Engineer: This site on an integrase from Enterobacterales mixes greasy isoleucines with charged side chains and exposed backbone. How does a nanobody cover the first while satisfying the rest?

The target sequence is: MKLSQLEAGMTVWSLSRSKMGNTTIKTVTLHSVVIQEVHDNHVIARWNGNAPRRFGETAISGWKKDKPILIRDRSGSARLATREEKAQILKTE

The starting nanobody is: DVQLQASGGGSVQAGGSLRLSCVASQNISKFKTIGWYRQVPGSQRERVALIIGDAYYLAGSVEGRFTISRDNAKNSIYLQMNNLKPEDSAVYYCRAASSDSYWGQGTQVTVSS

Predicted structure:
Amino acid sequence: MKLSQLEAGMTVWSLSRSKMGNTTIKTVTLHSVVIQEVHDNHVIARWNGNAPRRFGETAISGWKKDKPILIRDRSGSARLATREEKAQILKTE
Amino acid sequence: DVQLQASGGGSVQAGGSLRLSCVASQNISKFKTIGWYRQVPGSQRERVALIIGDAYYLAGSVEGRFTISRDNAKNSIYLQMNNLKPEDSAVYYCRAASSDSYWGQGTQVTVSS
């Protein structure tokens, strides 16, 4: 996202990639980011419910406006759902 | 036409476990999406857990507590629910979908504190 898109009280989403334990298997983790204050070149926000801290434009550029849909393989490793998978997950009819 | 029969609901104390079952009248391997939804009166039906091909989806609120599985030989879909919370109380519906969507009749889960 861009700084100009953020407002106090907004919830956005941070994605992280990491290894699952001591394996070579990669996974994606989501963390909520609750915006408290918007300044000219940074925000004050609660990342993953932690104490408020400062985040600059580099961190903001990685945040997603809408909660991403994750899907898991048989190992439990998470990734972003493909466009087709997302459509199947959201289909109710 | 596909019939889905849901079962396994009941009343448990918080922290308890339940296992839901859903038996299909046809081979479940033909469906693109199979899984479980839940609904609290006055709210929209929400996604809980889905199998899509060889992958699966879990709602964030149940991650680490619920496990979805299937048994193609028994035409069955399962939801293992562990560490249940009062917030998990709902009617649980199984669903099987491809071009058309089929729903089970629902099974009530009640979790008391």
């Amino acid at each position: 996202m861009k700084l100009s898109q953020l407002e106090a009280g907004m919830t956005v989403w941070s994605l992280s990639r990491s290894k699952m334990g001591n394996t070579t298997i990669k996974t994606v983790t989501l963390h909520s980011v609750v915006i408290q204050e918007v300044h000219d070149n940074h925000v004050i926000a609660r990342w993953n419910g932690n104490a408020p801290r400062r985040f600059g434009e580099t961190a903001i550029s990685g945040w997603k406006k809408d909660k991403p849909i994750l899907i898991r393989d048989r190992s439990g490793s998470a990734r972003l759902a493909t466009r087709e998978e997302k459509a199947q997950i959201l289909k109710t009819e | 036409d596909v019939q889905l029969q849901a079962s396994g609901g009941g009343s448990v104390q918080a922290g308890g476990s339940l296992r839901l079952s859903c038996v299909a009248s046809q081979n479940i391997s033909k469906f693109k999406t199979i899984g479980w939804y839940r609904q609290v009166p006055g709210s929209q039906r929400e996604r809980v857990a889905l199998i899509i091909g060889d992958a699966y989806y879990l709602a964030g609120s149940v991650e680490g507590r619920f496990t979805i599985s299937r048994d193609n030989a028994k035409n069955s879909i399962y939801l293992q629910m562990n560490n249940l919370k009062p917030e998990d109380s709902a009617v649980y519906y199984c669903r099987a979908a491809s071009s058309d969507s089929y729903w089970g009749q629902g099974t009530q889960v009640t979790v008391s504190s």

Analyst: The structures and outcomes here are all computed, not measured. Numbering runs sequentially along each chain, without an antibody scheme. Initially, binder Leu50, Ile52 and Tyr57 gather around target Ile89, CDR2 pairs with the strand carrying target Arg72, and CDR3 meets target Lys91. Each round is compared with the reference, the best design so far.

Engineer: What is the expected effect of Y56W, in CDR2?

Analyst: It is expected to diminish binding. Binder Tyr56 makes a backbone-to-backbone hydrogen bond with target Arg72 and packs against Arg72 and Asp73. Tryptophan gives no reliable pose, perhaps because its larger ring fits poorly there.

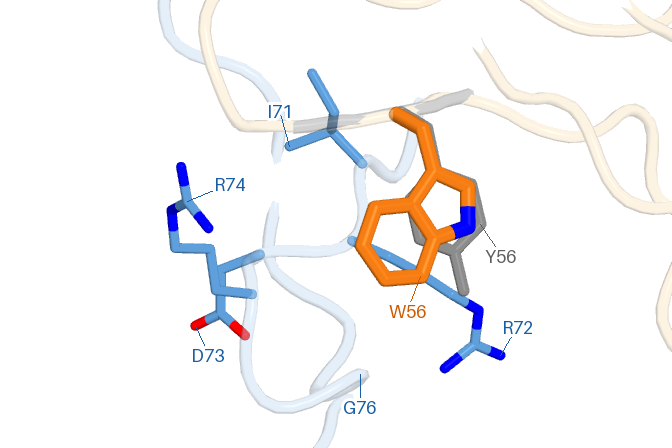
Y56W beside target Arg72 and Asp73, with the old side chain gray, the new one orange and target residues blue. Throughout, dashed lines are the polar contacts of just the one model drawn; the text follows the consensus of the predictions, so the two can differ.

Engineer: Does Y56H make a stronger or weaker binder?

Analyst: Far weaker, by prediction. Histidine is smaller and more polar, and again the complex cannot be placed confidently. Simply having an aromatic ring seems insufficient to replace tyrosine.

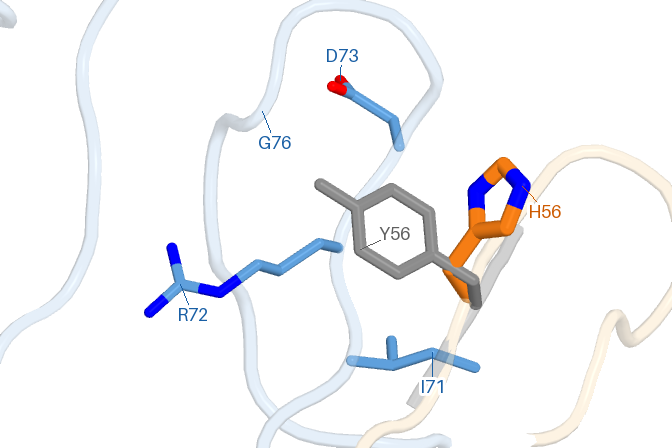
Y56H near target Ile71, Arg72 and Asp73.

Engineer: Does Y56S+S101T hurt or help?

Analyst: It hurts predicted binding. Serine removes the ring lying against target Arg72, while threonine adds a methyl where CDR3's Ser101 touches target Glu93. With no dependable pose, their effects cannot be separated.

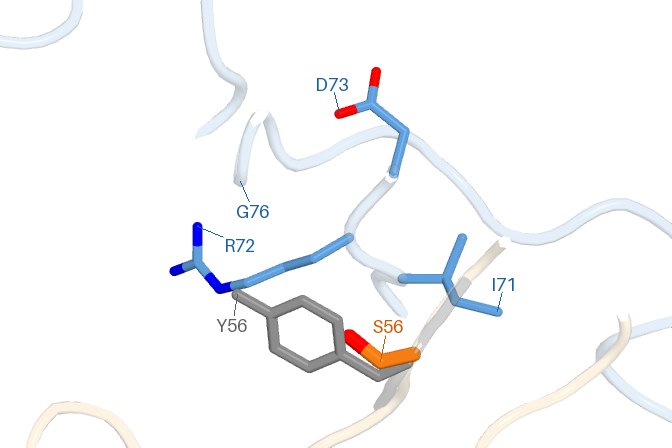
Y56S next to target Arg72 and Asp73.

Engineer: Is S99T likely to hurt the interaction?

Analyst: No, it is predicted to stay about the same. The backbone of CDR3's Ser99 hydrogen-bonds to target Lys91, whereas threonine only grazes that residue. The bond appears dispensable, and the reference stays.

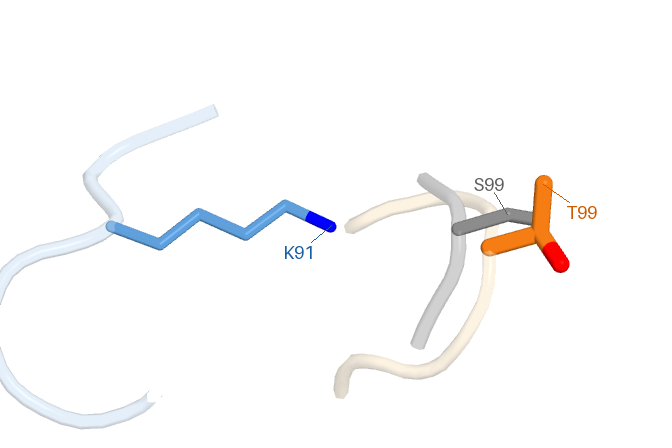
S99T beside target Lys91.

Engineer: What should I expect from Y56W+S99Q?

Analyst: Diminished predicted binding. Tryptophan again replaces the tyrosine at target Arg72, and no trustworthy pose emerges. The longer glutamine, replacing the serine at target Lys91, offers no evident rescue.

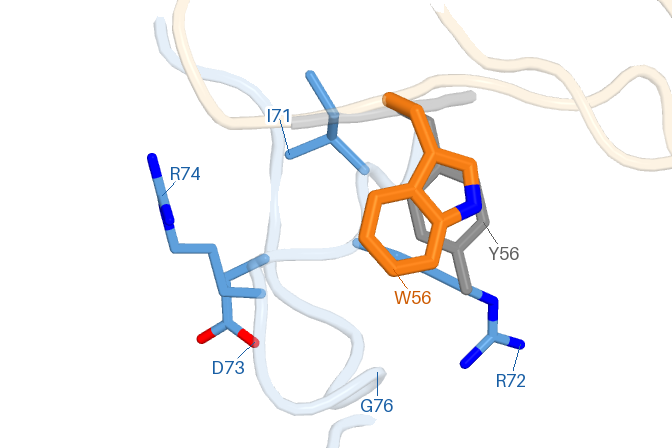
Y56W among target Arg72, Asp73 and Arg74.

Engineer: Would you call T33V+Y57P stronger or weaker?

Analyst: Much weaker in the model, with no settled pose. Valine lacks the hydroxyl that lets CDR1's Thr33 hydrogen-bond to target Gln88. Proline removes a ring resting on target Ile69 and Ile89, and could distort the backbone beside binder Tyr56. Either may contribute.

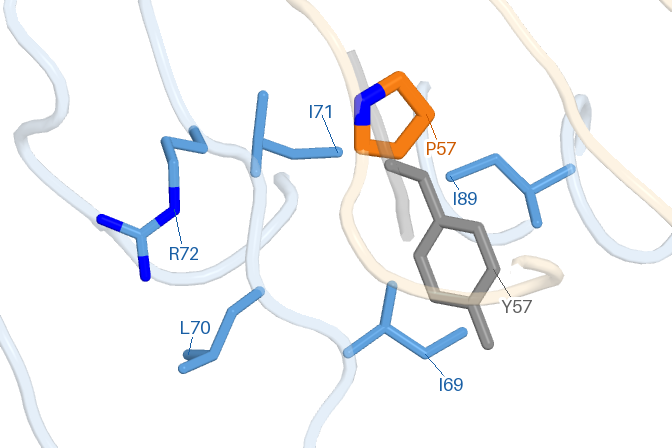
Y57P near target Ile69, Leu70 and Ile89.

Engineer: Does L50D+Y56F help or hurt?

Analyst: It is predicted to hurt badly, and the pose is uncertain. Aspartate puts a charge where CDR2's Leu50 covers target Ile89, and burying charge is generally costly. Phenylalanine also removes binder Tyr56's hydroxyl, so neither mutation is isolated.

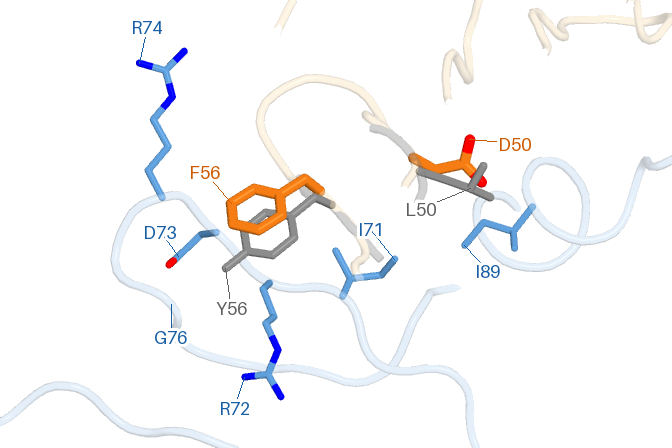
Y56F and L50D with target Arg72, Asp73 and Ile89.

Engineer: Is Y57S+D100R likely to hurt?

Analyst: No, it should help predicted binding, and it becomes the reference. Binder position 57 trades packing on target Ile69 and Ile89 for a hydrogen bond to target Leu70's backbone, which a short serine may reach more easily. CDR3 position 100 has no steady contact before or after, though its charge reversal could matter.

The interface also shifts. In the binder framework, Tyr37 bonds to target Ile89's backbone and joins Arg45 against target Thr92. Binder Lys32 and Thr33 lose their contacts with target Gln88, and binder Arg47 leaves target Leu90.

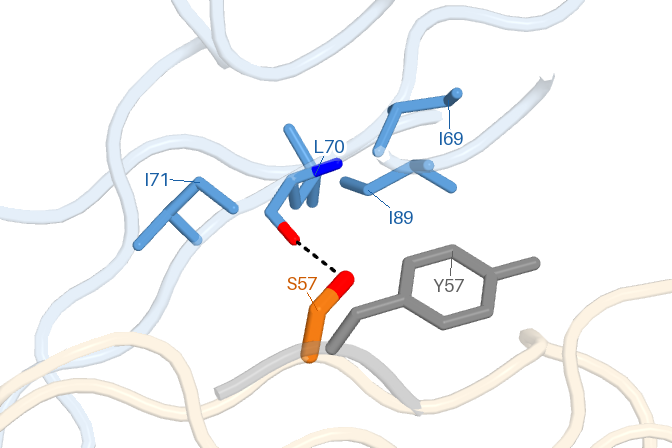
Y57S beside target Ile69, Leu70 and Ile89.

Engineer: What effect is expected from D54N+Y56L?

Analyst: It is expected to reduce binding. Binder Leu56 keeps the backbone bond to target Arg72 but loses tyrosine's packing on Arg72 and Asp73. CDR2 position 54 only brushes target Arg74 either way, although losing its negative charge could also count.

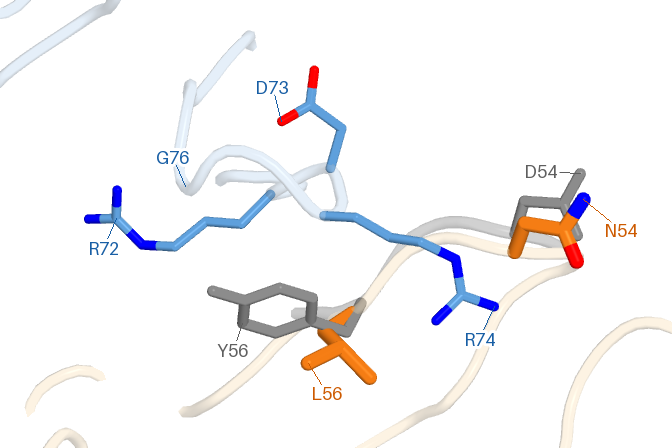
Y56L and D54N near target Arg72, Asp73 and Arg74.

Engineer: Is L50I+A55G stronger or weaker?

Analyst: Stronger, as modelled, and both mutations carry forward. Binder Ile50 covers target Ile89 as leucine does, and Gly55, like alanine, hardly meets target Ile71 and Arg72. The visible changes lie elsewhere: binder Ile52 reaches target Glu85, and binder Ser101 and Trp103 bond to the backbones of target Glu93 and Thr92, respectively, while binder Arg45 leaves Thr92. Different branching or a more flexible turn may reseat the binder.

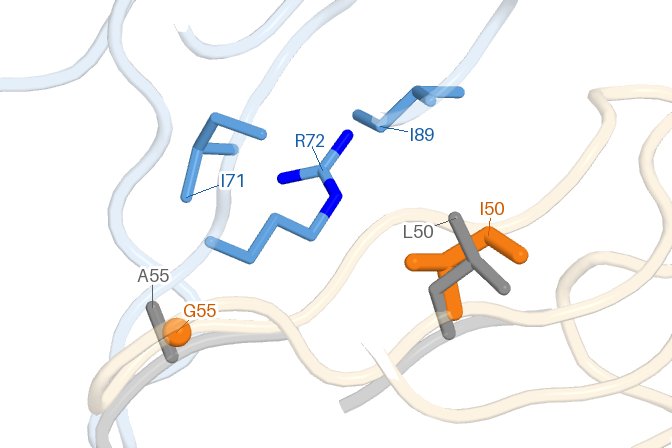
L50I and A55G with target Ile71, Arg72 and Ile89.

Engineer: Does S57K+S101Y hurt or help?

Analyst: It hurts predicted binding severely. Binder Lys57 lies against target Ile69 without serine's bond to target Leu70. Binder Tyr101 likewise swaps a bond to target Glu93's backbone for packing on Lys91 and Glu93. Binder Tyr37 and Arg95 also lose bonds to the target backbone. The added bulk apparently fails to repay those losses.

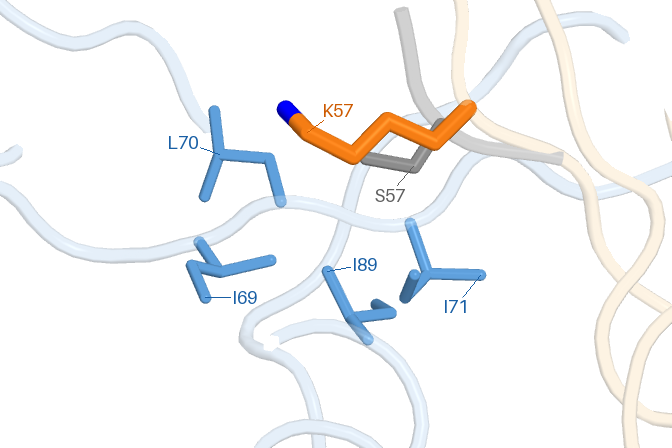
S57K near target Ile69 and Leu70.

Engineer: Is I50L+S57Y likely to harm the interaction?

Analyst: Yes, the prediction is that it does. Both starting residues return. Binder Leu50 still covers target Ile89, but Tyr57 touches target Ile69 instead of bonding to Leu70. Binder Ile52 also leaves target Glu85. This supports the isoleucine and serine together, without dividing the credit.

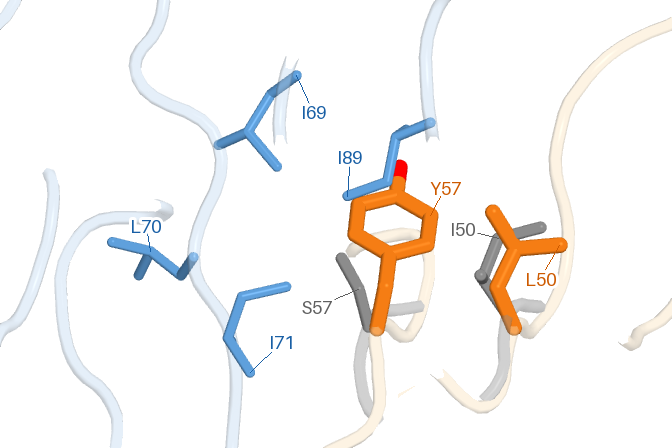
S57Y and I50L beside target Ile69, Leu70 and Ile89.

Engineer: What do you expect of G55E+Y56D?

Analyst: Lower predicted binding. Unlike glycine, binder Glu55 packs along target Ile71, Arg72 and Asp73 and forms a salt bridge with target Arg79, but it also approaches the like charge of target Glu85. Binder Asp56 retains the backbone bond to Arg72 without tyrosine's packing. Repulsion and lost packing may outweigh the bridge.

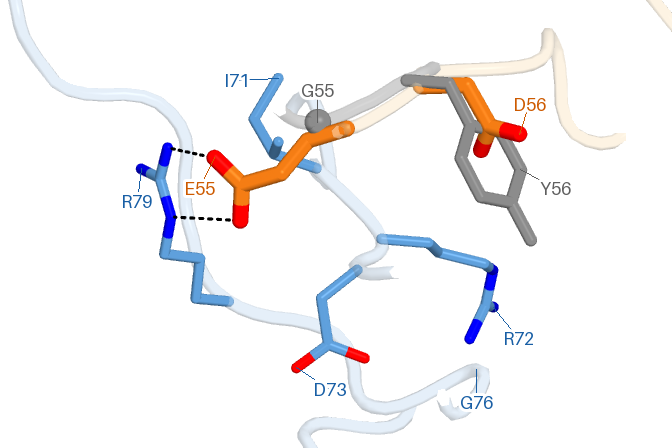
Y56D and G55E near target Arg72, Asp73 and Arg79.

Engineer: Does T33L give a stronger or weaker binder?

Analyst: A stronger one, by prediction, and it becomes the reference. Binder Thr33 by now scarcely reaches target Gln88, while the longer, nonpolar leucine packs against both Gln88 and Ile89, plausibly extending the hydrophobic cover. Binder Arg45 returns to target Thr92. The gain comes despite binder Ser101 and Trp103 losing their hydrogen bonds.

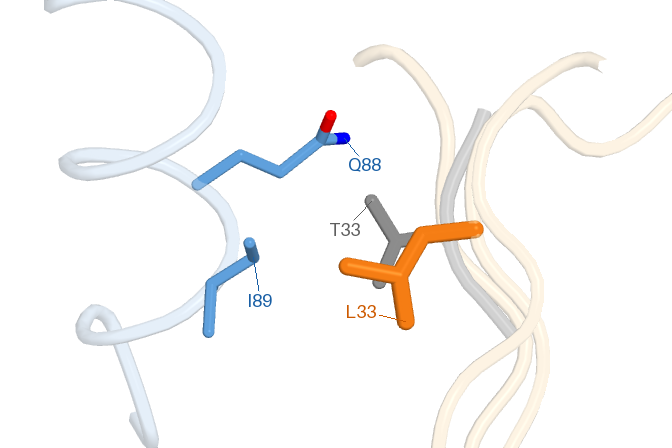
T33L beside target Gln88 and Ile89.

Engineer: Does L33S+Y56T help or hurt?

Analyst: It hurts in the model. Binder Ser33 hydrogen-bonds to target Gln88 but gives up leucine's packing, and binder Ile50 loses target Ile89 too. Binder Thr56 keeps only the backbone bond to target Arg72. Hydrogen bonds seem a poor substitute for the surface lost across both sites.

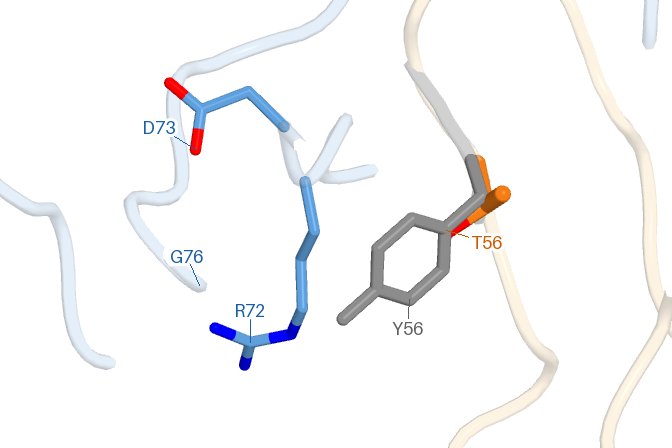
Y56T near target Arg72, Asp73 and Gly76.

Engineer: Is K30S+D54H likely to hurt?

Analyst: No, predicted binding stays about level, so the reference stands. Neither CDR1 position 30 nor CDR2 position 54 touches the target consistently, before or after, which probably explains the tolerance.

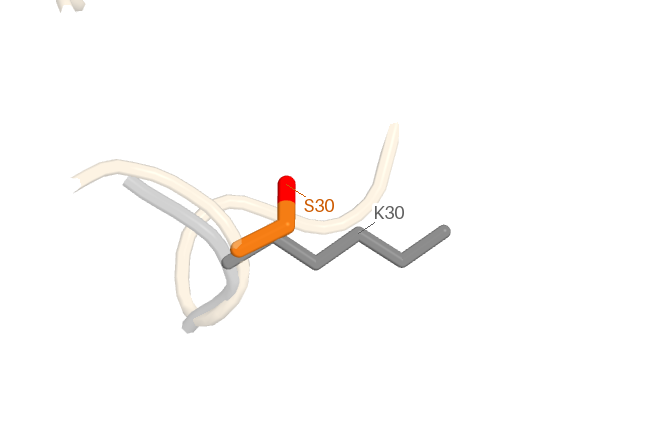
K30S, with no target residue close enough to be drawn.

Engineer: What is the expected effect of I52V+G55V?

Analyst: Binding is expected to fall sharply, with no credible pose. Valine shortens binder Ile52, which spans target Ile71, Glu85 and Ile89. At binder position 55, it adds branching beside target Ile71 and Arg72. Lost packing, a strained turn or both could be responsible.

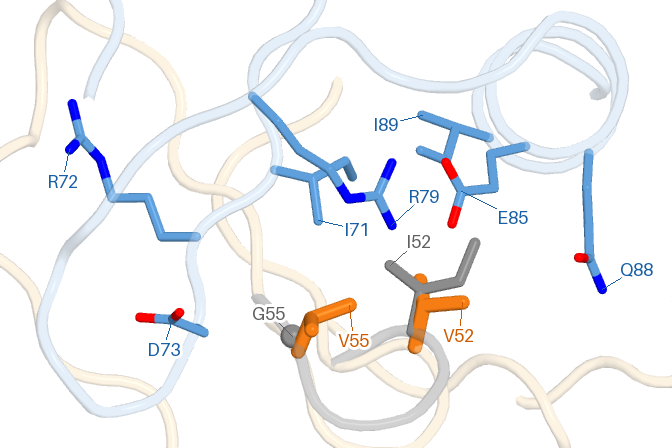
G55V and I52V among target Ile71, Arg72, Glu85 and Ile89.

Engineer: Which design comes out best overall?

Analyst: The one carrying T33L+L50I+A55G+Y57S+D100R. It is predicted to bind far better than the start, with moderate confidence in its interface.

Its sequence is: DVQLQASGGGSVQAGGSLRLSCVASQNISKFKLIGWYRQVPGSQRERVAIIIGDGYSLAGSVEGRFTISRDNAKNSIYLQMNNLKPEDSAVYYCRAASSRSYWGQGTQVTVSS

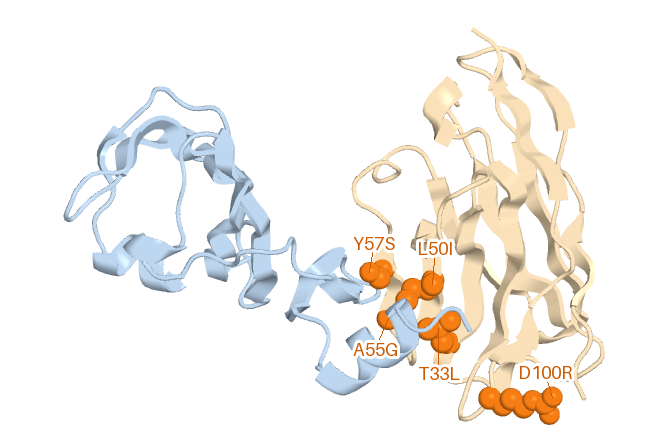
The whole final complex, with the target pale blue, the binder pale orange and side chains that differ from the start as orange spheres.

Engineer: So what does this target want from a binder?

Analyst: The predictions favor branched hydrophobic side chains around target Ile89, supplied by binder Leu33, Ile50 and Ile52. Along the target strand, they favor tyrosine at binder position 56, pairing with and packing on Arg72, and a small serine at 57, bonding to Leu70's backbone. Binder Glu63 adds a salt bridge to target Arg72. Binder Tyr37 and Arg95 bond to the target backbone around Gln88 to Lys91, while binder Tyr37, Arg45 and Trp103 cover target Thr92.

The predictions disfavor replacing binder Tyr56. More tentatively, because these mutations come in pairs, they argue against charge at binder position 50, shortening 52, bulk at 55 or 101, and proline or long side chains at 57.